Substitutions in a nanobody against an ACT domain-containing protein

Target, an ACT domain-containing protein from Spirosomataceae: MSATHLTEHWLQTVYQVVGQERLAFVSDIAQAIQQDETCRLADLHFETDGVQVRGRLTIRTLDARHLFDIPRRLRAVRGVVSVKKV

Starting nanobody: QVQLQESGGGLVQAGGSLRLSCAASGRTISTYDTGWFRQAPGKEREFVAAVDRSGDQTYNADSVKGRFTISRDNAKNTVSLQMNSLKPEDTAVYYCAAWPPPGSSSSDEDYWGQGTQVTVSS

The site was a helical stretch of the target, from Ala64 to Arg72, together with the strand residues Leu11, Gln12, Thr13 and Lys85. It offered both greasy and charged side chains to the nanobody's CDR loops and framework. Residues are numbered sequentially along each chain, without an antibody scheme, and every substitution is in the nanobody. All structures, and all verdicts on whether binding rose, fell or held, came from computation rather than measurement.

Mutant 1. V51F+A98D altered Val51 in CDR2, which only grazed the target's Phe68, and Ala98 in CDR3, which had no stable contact. For this variant, the predicted affinity declined, and no reliable binding pose emerged. The added bulk or charge may have disturbed the nanobody's own packing, but neither substitution could be blamed alone.

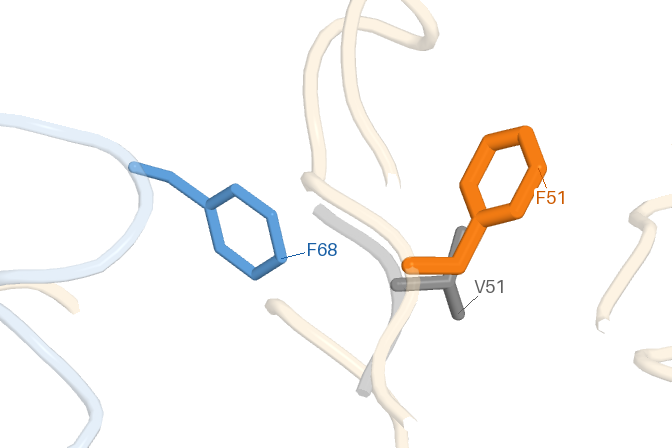
V51F beside the target's Phe68, with the old side chain gray, the new one orange and target residues blue. These views use one predicted model apiece and draw its polar contacts as dashes; the text counts only contacts that most of the models share.

Mutant 2. W99H replaced the CDR3 tryptophan that lay against the target's Ala64 and Arg65. Checked in silico, it looked like a downgrade, and the complex could not be modelled with confidence. Histidine's smaller, more polar ring probably covered this part of the helix less well.

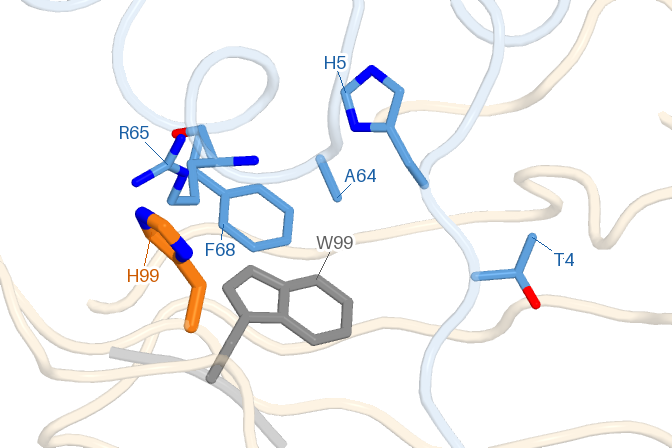
W99H near the target's Ala64, Arg65 and Phe68.

Mutant 3. Y59F+W99F changed Trp99 again, along with Tyr59 in CDR2, which touched the target's Leu11, Gln12, Thr13 and Leu67 and hydrogen-bonded to the Gln12 backbone. The target was predicted to be bound less well than by the starting design, and the pose was uncertain. Both positions stayed aromatic but lost a side-chain hydrogen-bond donor, and position 99 also shrank. Either change could have been responsible.

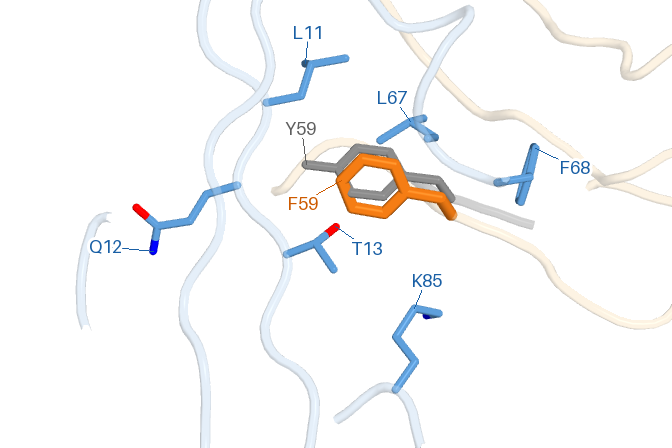
Y59F among the target's Leu11, Gln12, Thr13 and Leu67.

Mutant 4. Q57F replaced a CDR2 glutamine resting on the target's Phe68. The computed affinity held about steady, so the starting design stayed. Phe57 touched the target's Tyr15, Phe68, Pro71, Arg75 and Lys85, and the nanobody's Asp33 gained a salt bridge to the target's Arg72. Touching more of the target was apparently not enough, perhaps because a neutral ring left the nearby positive charges unpaired.

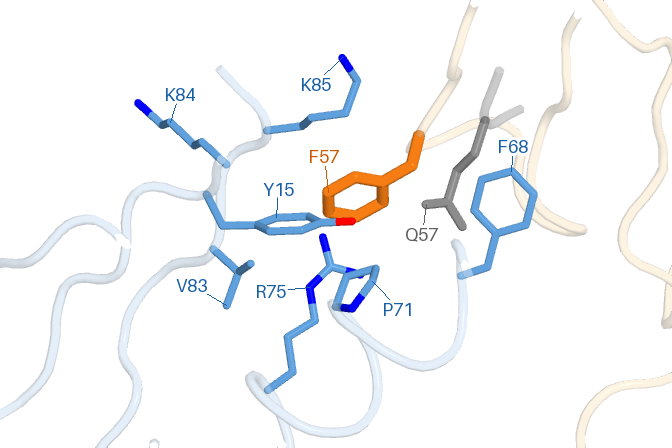
Q57F with the target's Tyr15, Phe68, Pro71, Arg75 and Lys85.

Mutant 5. A50M lengthened a small CDR2 side chain that sat against the target's Phe68. In silico, this looked like a step down, with no dependable pose. Alanine probably left room for the target's ring that methionine took away.

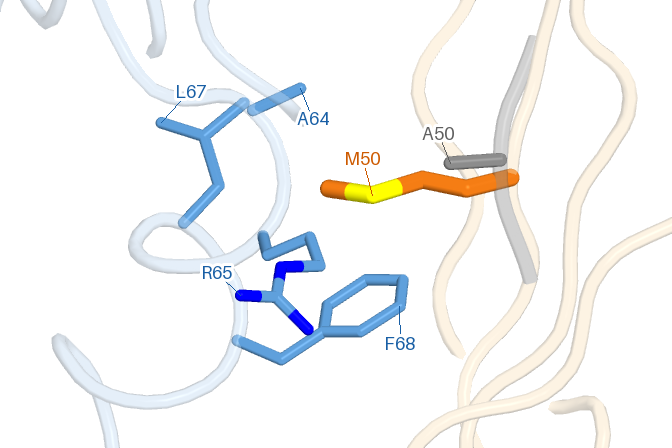
A50M near the target's Ala64, Leu67 and Phe68.

Mutant 6. D33G removed the side chain of Asp33 in CDR1, another neighbor of the target's Phe68. Binding was expected to be weaker than with the starting design, and the nanobody could not be placed with confidence. Glycine likely gave up both packing and a negative charge suited to the arginine-bearing helix.

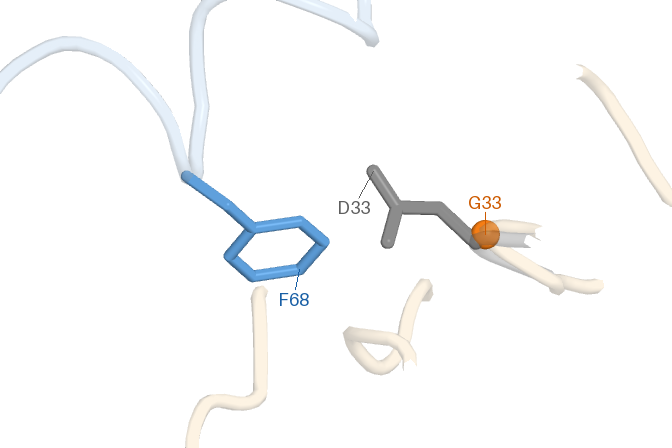
D33G, laid onto the earlier pose, beside the target's Phe68.

Mutant 7. D52K reversed the charge of a CDR2 residue that also bordered the target's Phe68. The predicted affinity fell, and no convincing pose was found. A long, positive lysine may have crowded the ring or been repelled by the target's Arg72.

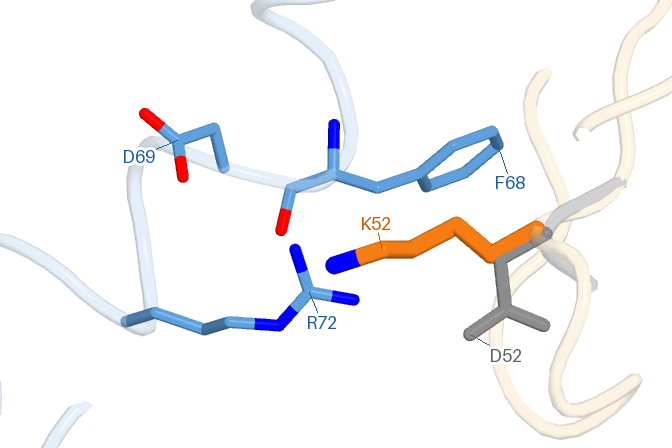
D52K, laid onto the earlier pose, with the target's Phe68, Asp69 and Arg72.

Mutant 8. P102A replaced a CDR3 proline touching the target's Arg65 and Asp69. Checked in silico, it looked like a wash and was not kept. Alanine reached the same residues, suggesting that proline's rigid ring was not essential there.

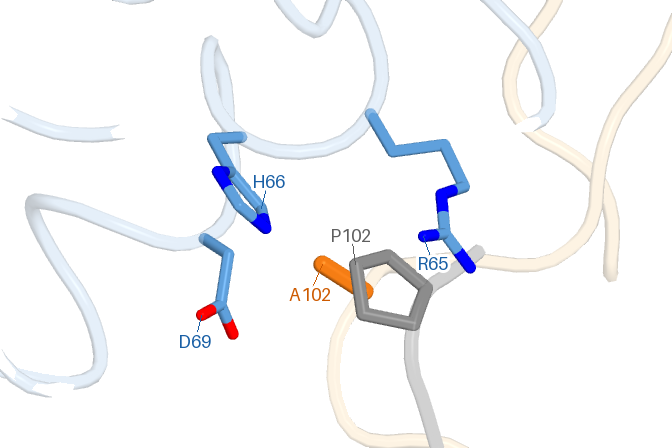
P102A near the target's Arg65, His66 and Asp69.

Mutant 9. R53L+Q57E changed two CDR2 residues: Arg53, which sat near the like charge of the target's Arg72, and Gln57, on the target's Phe68. The target was predicted to be bound better than by the starting design, and this became the best design so far. Leu53 only brushed Arg72, while Glu57 kept the Phe68 contact and formed a salt bridge with the target's Arg75. The pose shifted, pairing Asp33 with the target's Arg72, bringing framework Phe37 onto its Ala64 and letting Trp99 hydrogen-bond to its Arg65 backbone. Removing a positive charge and adding a negative one plausibly suited this basic patch, though their shares could not be separated.

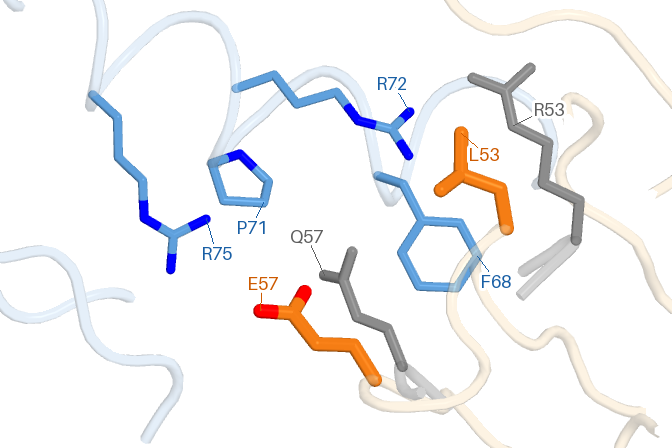
R53L+Q57E with the target's Phe68, Pro71, Arg72 and Arg75.

Mutant 10. E109R reversed a CDR3 charge that had no lasting contact with the target. The computed affinity was essentially unchanged, and the substitution was dropped. Arg109 found no steady partner either. Elsewhere, the framework gained contacts with the target's Leu6 and His9, while Asp33, Thr58 and Trp99 lost polar interactions, changes that may have offset each other.

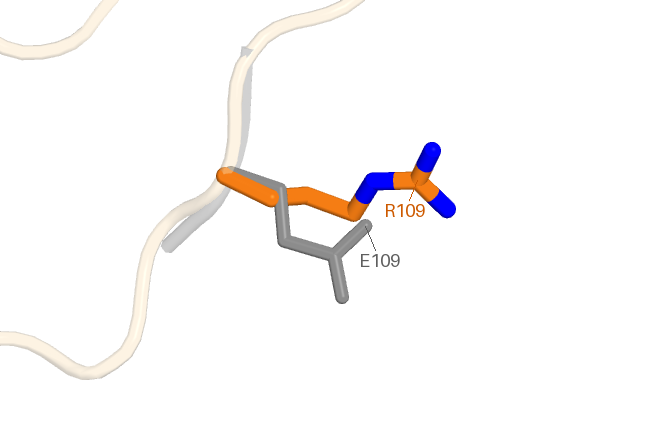
E109R, with the old nanobody laid onto the new pose and no target residue close enough to draw.

Mutant 11. E57D shortened the acid that touched the target's Phe68 and paired with its Arg75. In silico it looked like an upgrade, and it became the best design so far. Asp57 stayed on Phe68 but switched its salt bridge to the target's Lys85. With the charge unchanged, the gain probably came from better placement of a shorter, less flexible side chain.

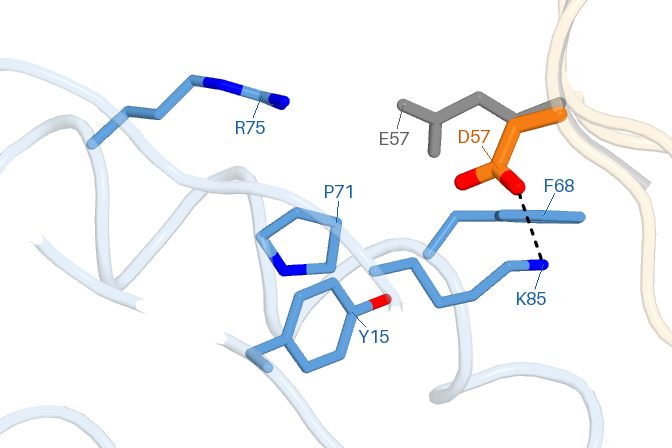
E57D among the target's Phe68, Arg75 and Lys85.

Mutant 12. V51L+D57G enlarged Val51, at the fringe of the target's Phe68, and removed the aspartate that met both Phe68 and the target's Lys85. Binding was predicted to be far weaker than with the best design so far, and no reliable pose remained. Glycine could supply neither the packing nor the salt bridge, although Leu51 may also have contributed.

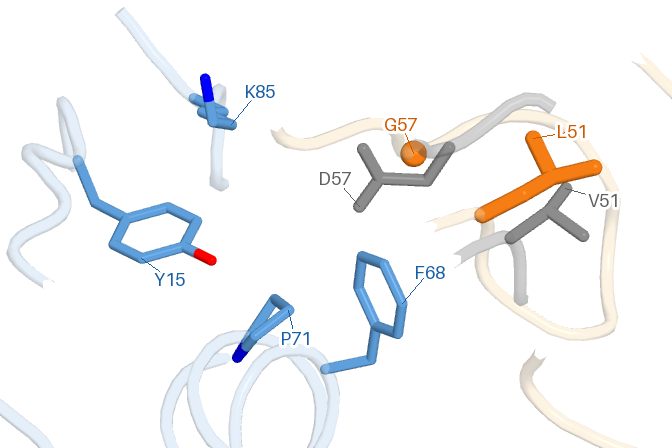
V51L+D57G near the target's Tyr15, Phe68 and Lys85.

Mutant 13. D33K reversed the charge of Asp33, which by then touched the target's Phe68, lay near its Asp69 and formed a salt bridge with its Arg72. The predicted affinity dropped sharply, leaving no trustworthy pose. Lysine might have paired with Asp69, but its length and repulsion from Arg72 probably mattered more.

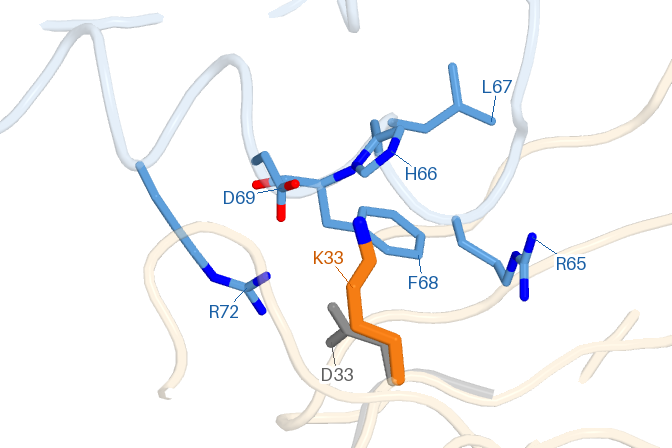
D33K, laid onto the earlier pose, with the target's Phe68, Asp69 and Arg72.

Mutant 14. D57S put a small, neutral side chain in place of the aspartate on the target's Phe68 and Lys85. Checked in silico, it looked like a downgrade. Ser57 still touched Phe68 but made no salt bridge. As the only substitution, it pointed more cleanly than mutant 12 to the value of the negative charge.

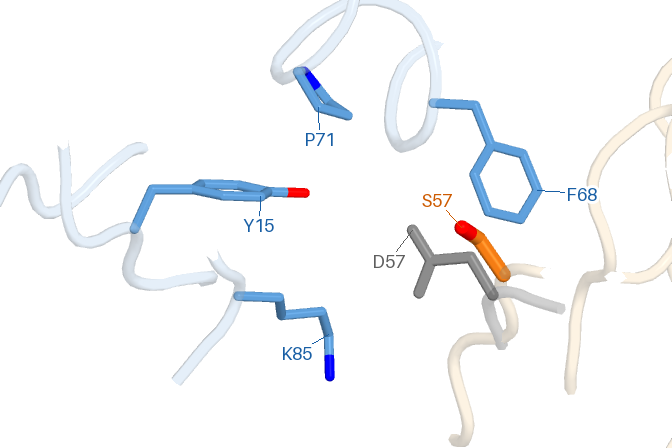
D57S beside the target's Tyr15, Phe68 and Lys85.

Mutant 15. P102L replaced the CDR3 proline, which at this stage touched only the target's Asp69. The target was expected to be bound better than by the best design so far, and the substitution was carried forward. Leu102 packed against Asp69 and added a backbone hydrogen bond to it. Tyr59 also moved from the target's Tyr15, Phe68 and Lys85 back to its Leu11 and Gln12. Leucine has a backbone NH that proline lacks, but so does alanine, which had not helped in the starting design. The larger side chain or the changed pose therefore probably mattered too.

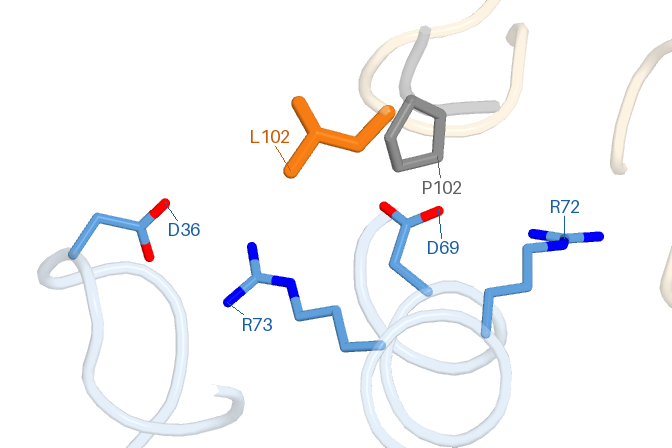
P102L with the target's Asp36, Asp69, Arg72 and Arg73.

Mutant 16. D33T+T58S changed Asp33, on the target's Phe68 and Arg72, and Thr58 in CDR2, whose backbone hydrogen-bonded to the target's Lys85. The computed affinity declined steeply. Ser58 kept that bond and Thr33 still touched Phe68, but the Arg72 salt bridge vanished. The pose shifted, and Trp99 lost its hydrogen bond. Given mutants 6 and 13, losing Asp33 was the likelier cause, though this pair did not isolate it.

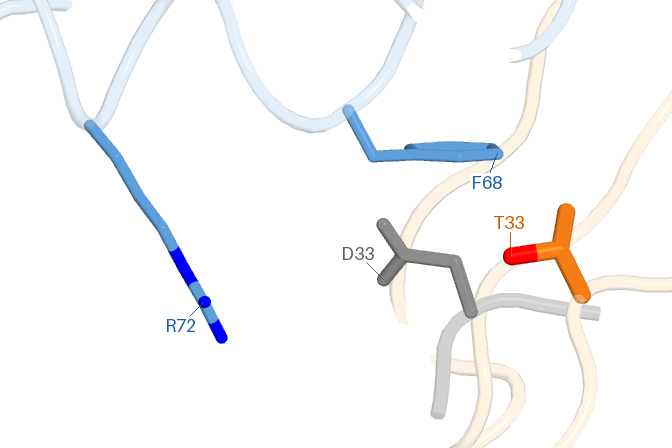
D33T with the target's Phe68 and Arg72.

Mutant 17. W99Q replaced the tryptophan that lay along the target's Arg65 and hydrogen-bonded to its backbone. In silico, this looked like a major downgrade. Gln99 still touched Arg65 but lost the bond, and Tyr59 left the target's Leu11 and Gln12. As with histidine, a smaller polar side chain seemed unable to replace the broad, rigid indole.

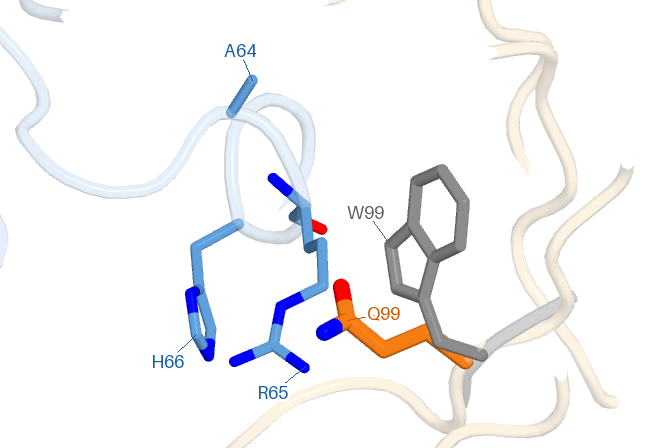
W99Q near the target's Ala64, Arg65 and His66.

Mutant 18. Y59P replaced the tyrosine that touched the target's Leu11, Gln12 and Leu67 and hydrogen-bonded to the Gln12 backbone. The target was predicted to be bound far less well than by the best design so far. Pro59 reached only the target's Leu67 and Phe68, and Thr58 lost its bond to the target's Lys85. Proline was probably too short to reach the target's strand and may have distorted the neighboring backbone.

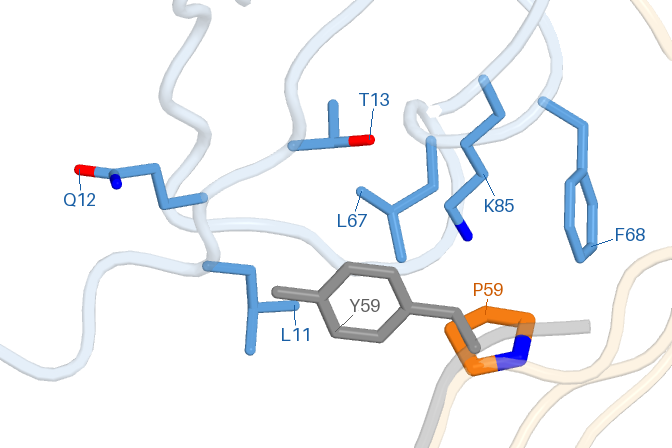
Y59P among the target's Leu11, Gln12, Leu67 and Phe68.

The best design overall was mutant 15, carrying R53L+Q57D+P102L relative to the start. It was predicted to bind far better than the starting nanobody, although its modelled interface was only moderately certain.

Final nanobody: QVQLQESGGGLVQAGGSLRLSCAASGRTISTYDTGWFRQAPGKEREFVAAVDLSGDDTYNADSVKGRFTISRDNAKNTVSLQMNSLKPEDTAVYYCAAWPPLGSSSSDEDYWGQGTQVTVSS

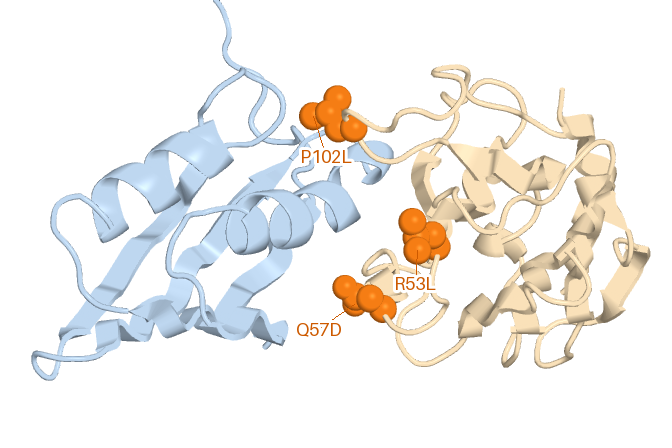
The final complex, with the target pale blue, the nanobody pale orange and the side chains that differ from the start as orange spheres.

The predictions favored a binder that enclosed the target's Phe68 with compact side chains: Asp33, Ala50, Asp52 and Asp57. They also favored acids facing the basic residues around that ring, with Asp33 toward the target's Arg72 and Asp57 toward its Lys85. The best design also had a neutral residue at 53 and paired Asp110 with the target's Arg65, though neither feature was tested alone.

On either side, the predictions favored large aromatics able to donate a hydrogen bond: Tyr59 at the target's Leu11, Gln12 and Leu67, and Trp99 along its Arg65. Leucine at 102 suited the target's Asp69, while framework Phe37 and Phe47, never varied, covered its Ala64. The changes to avoid, by these predictions, were lysine at 33 or 52, added bulk at 50, loss of the acid at 33 or 57, and smaller residues at 59 or 99.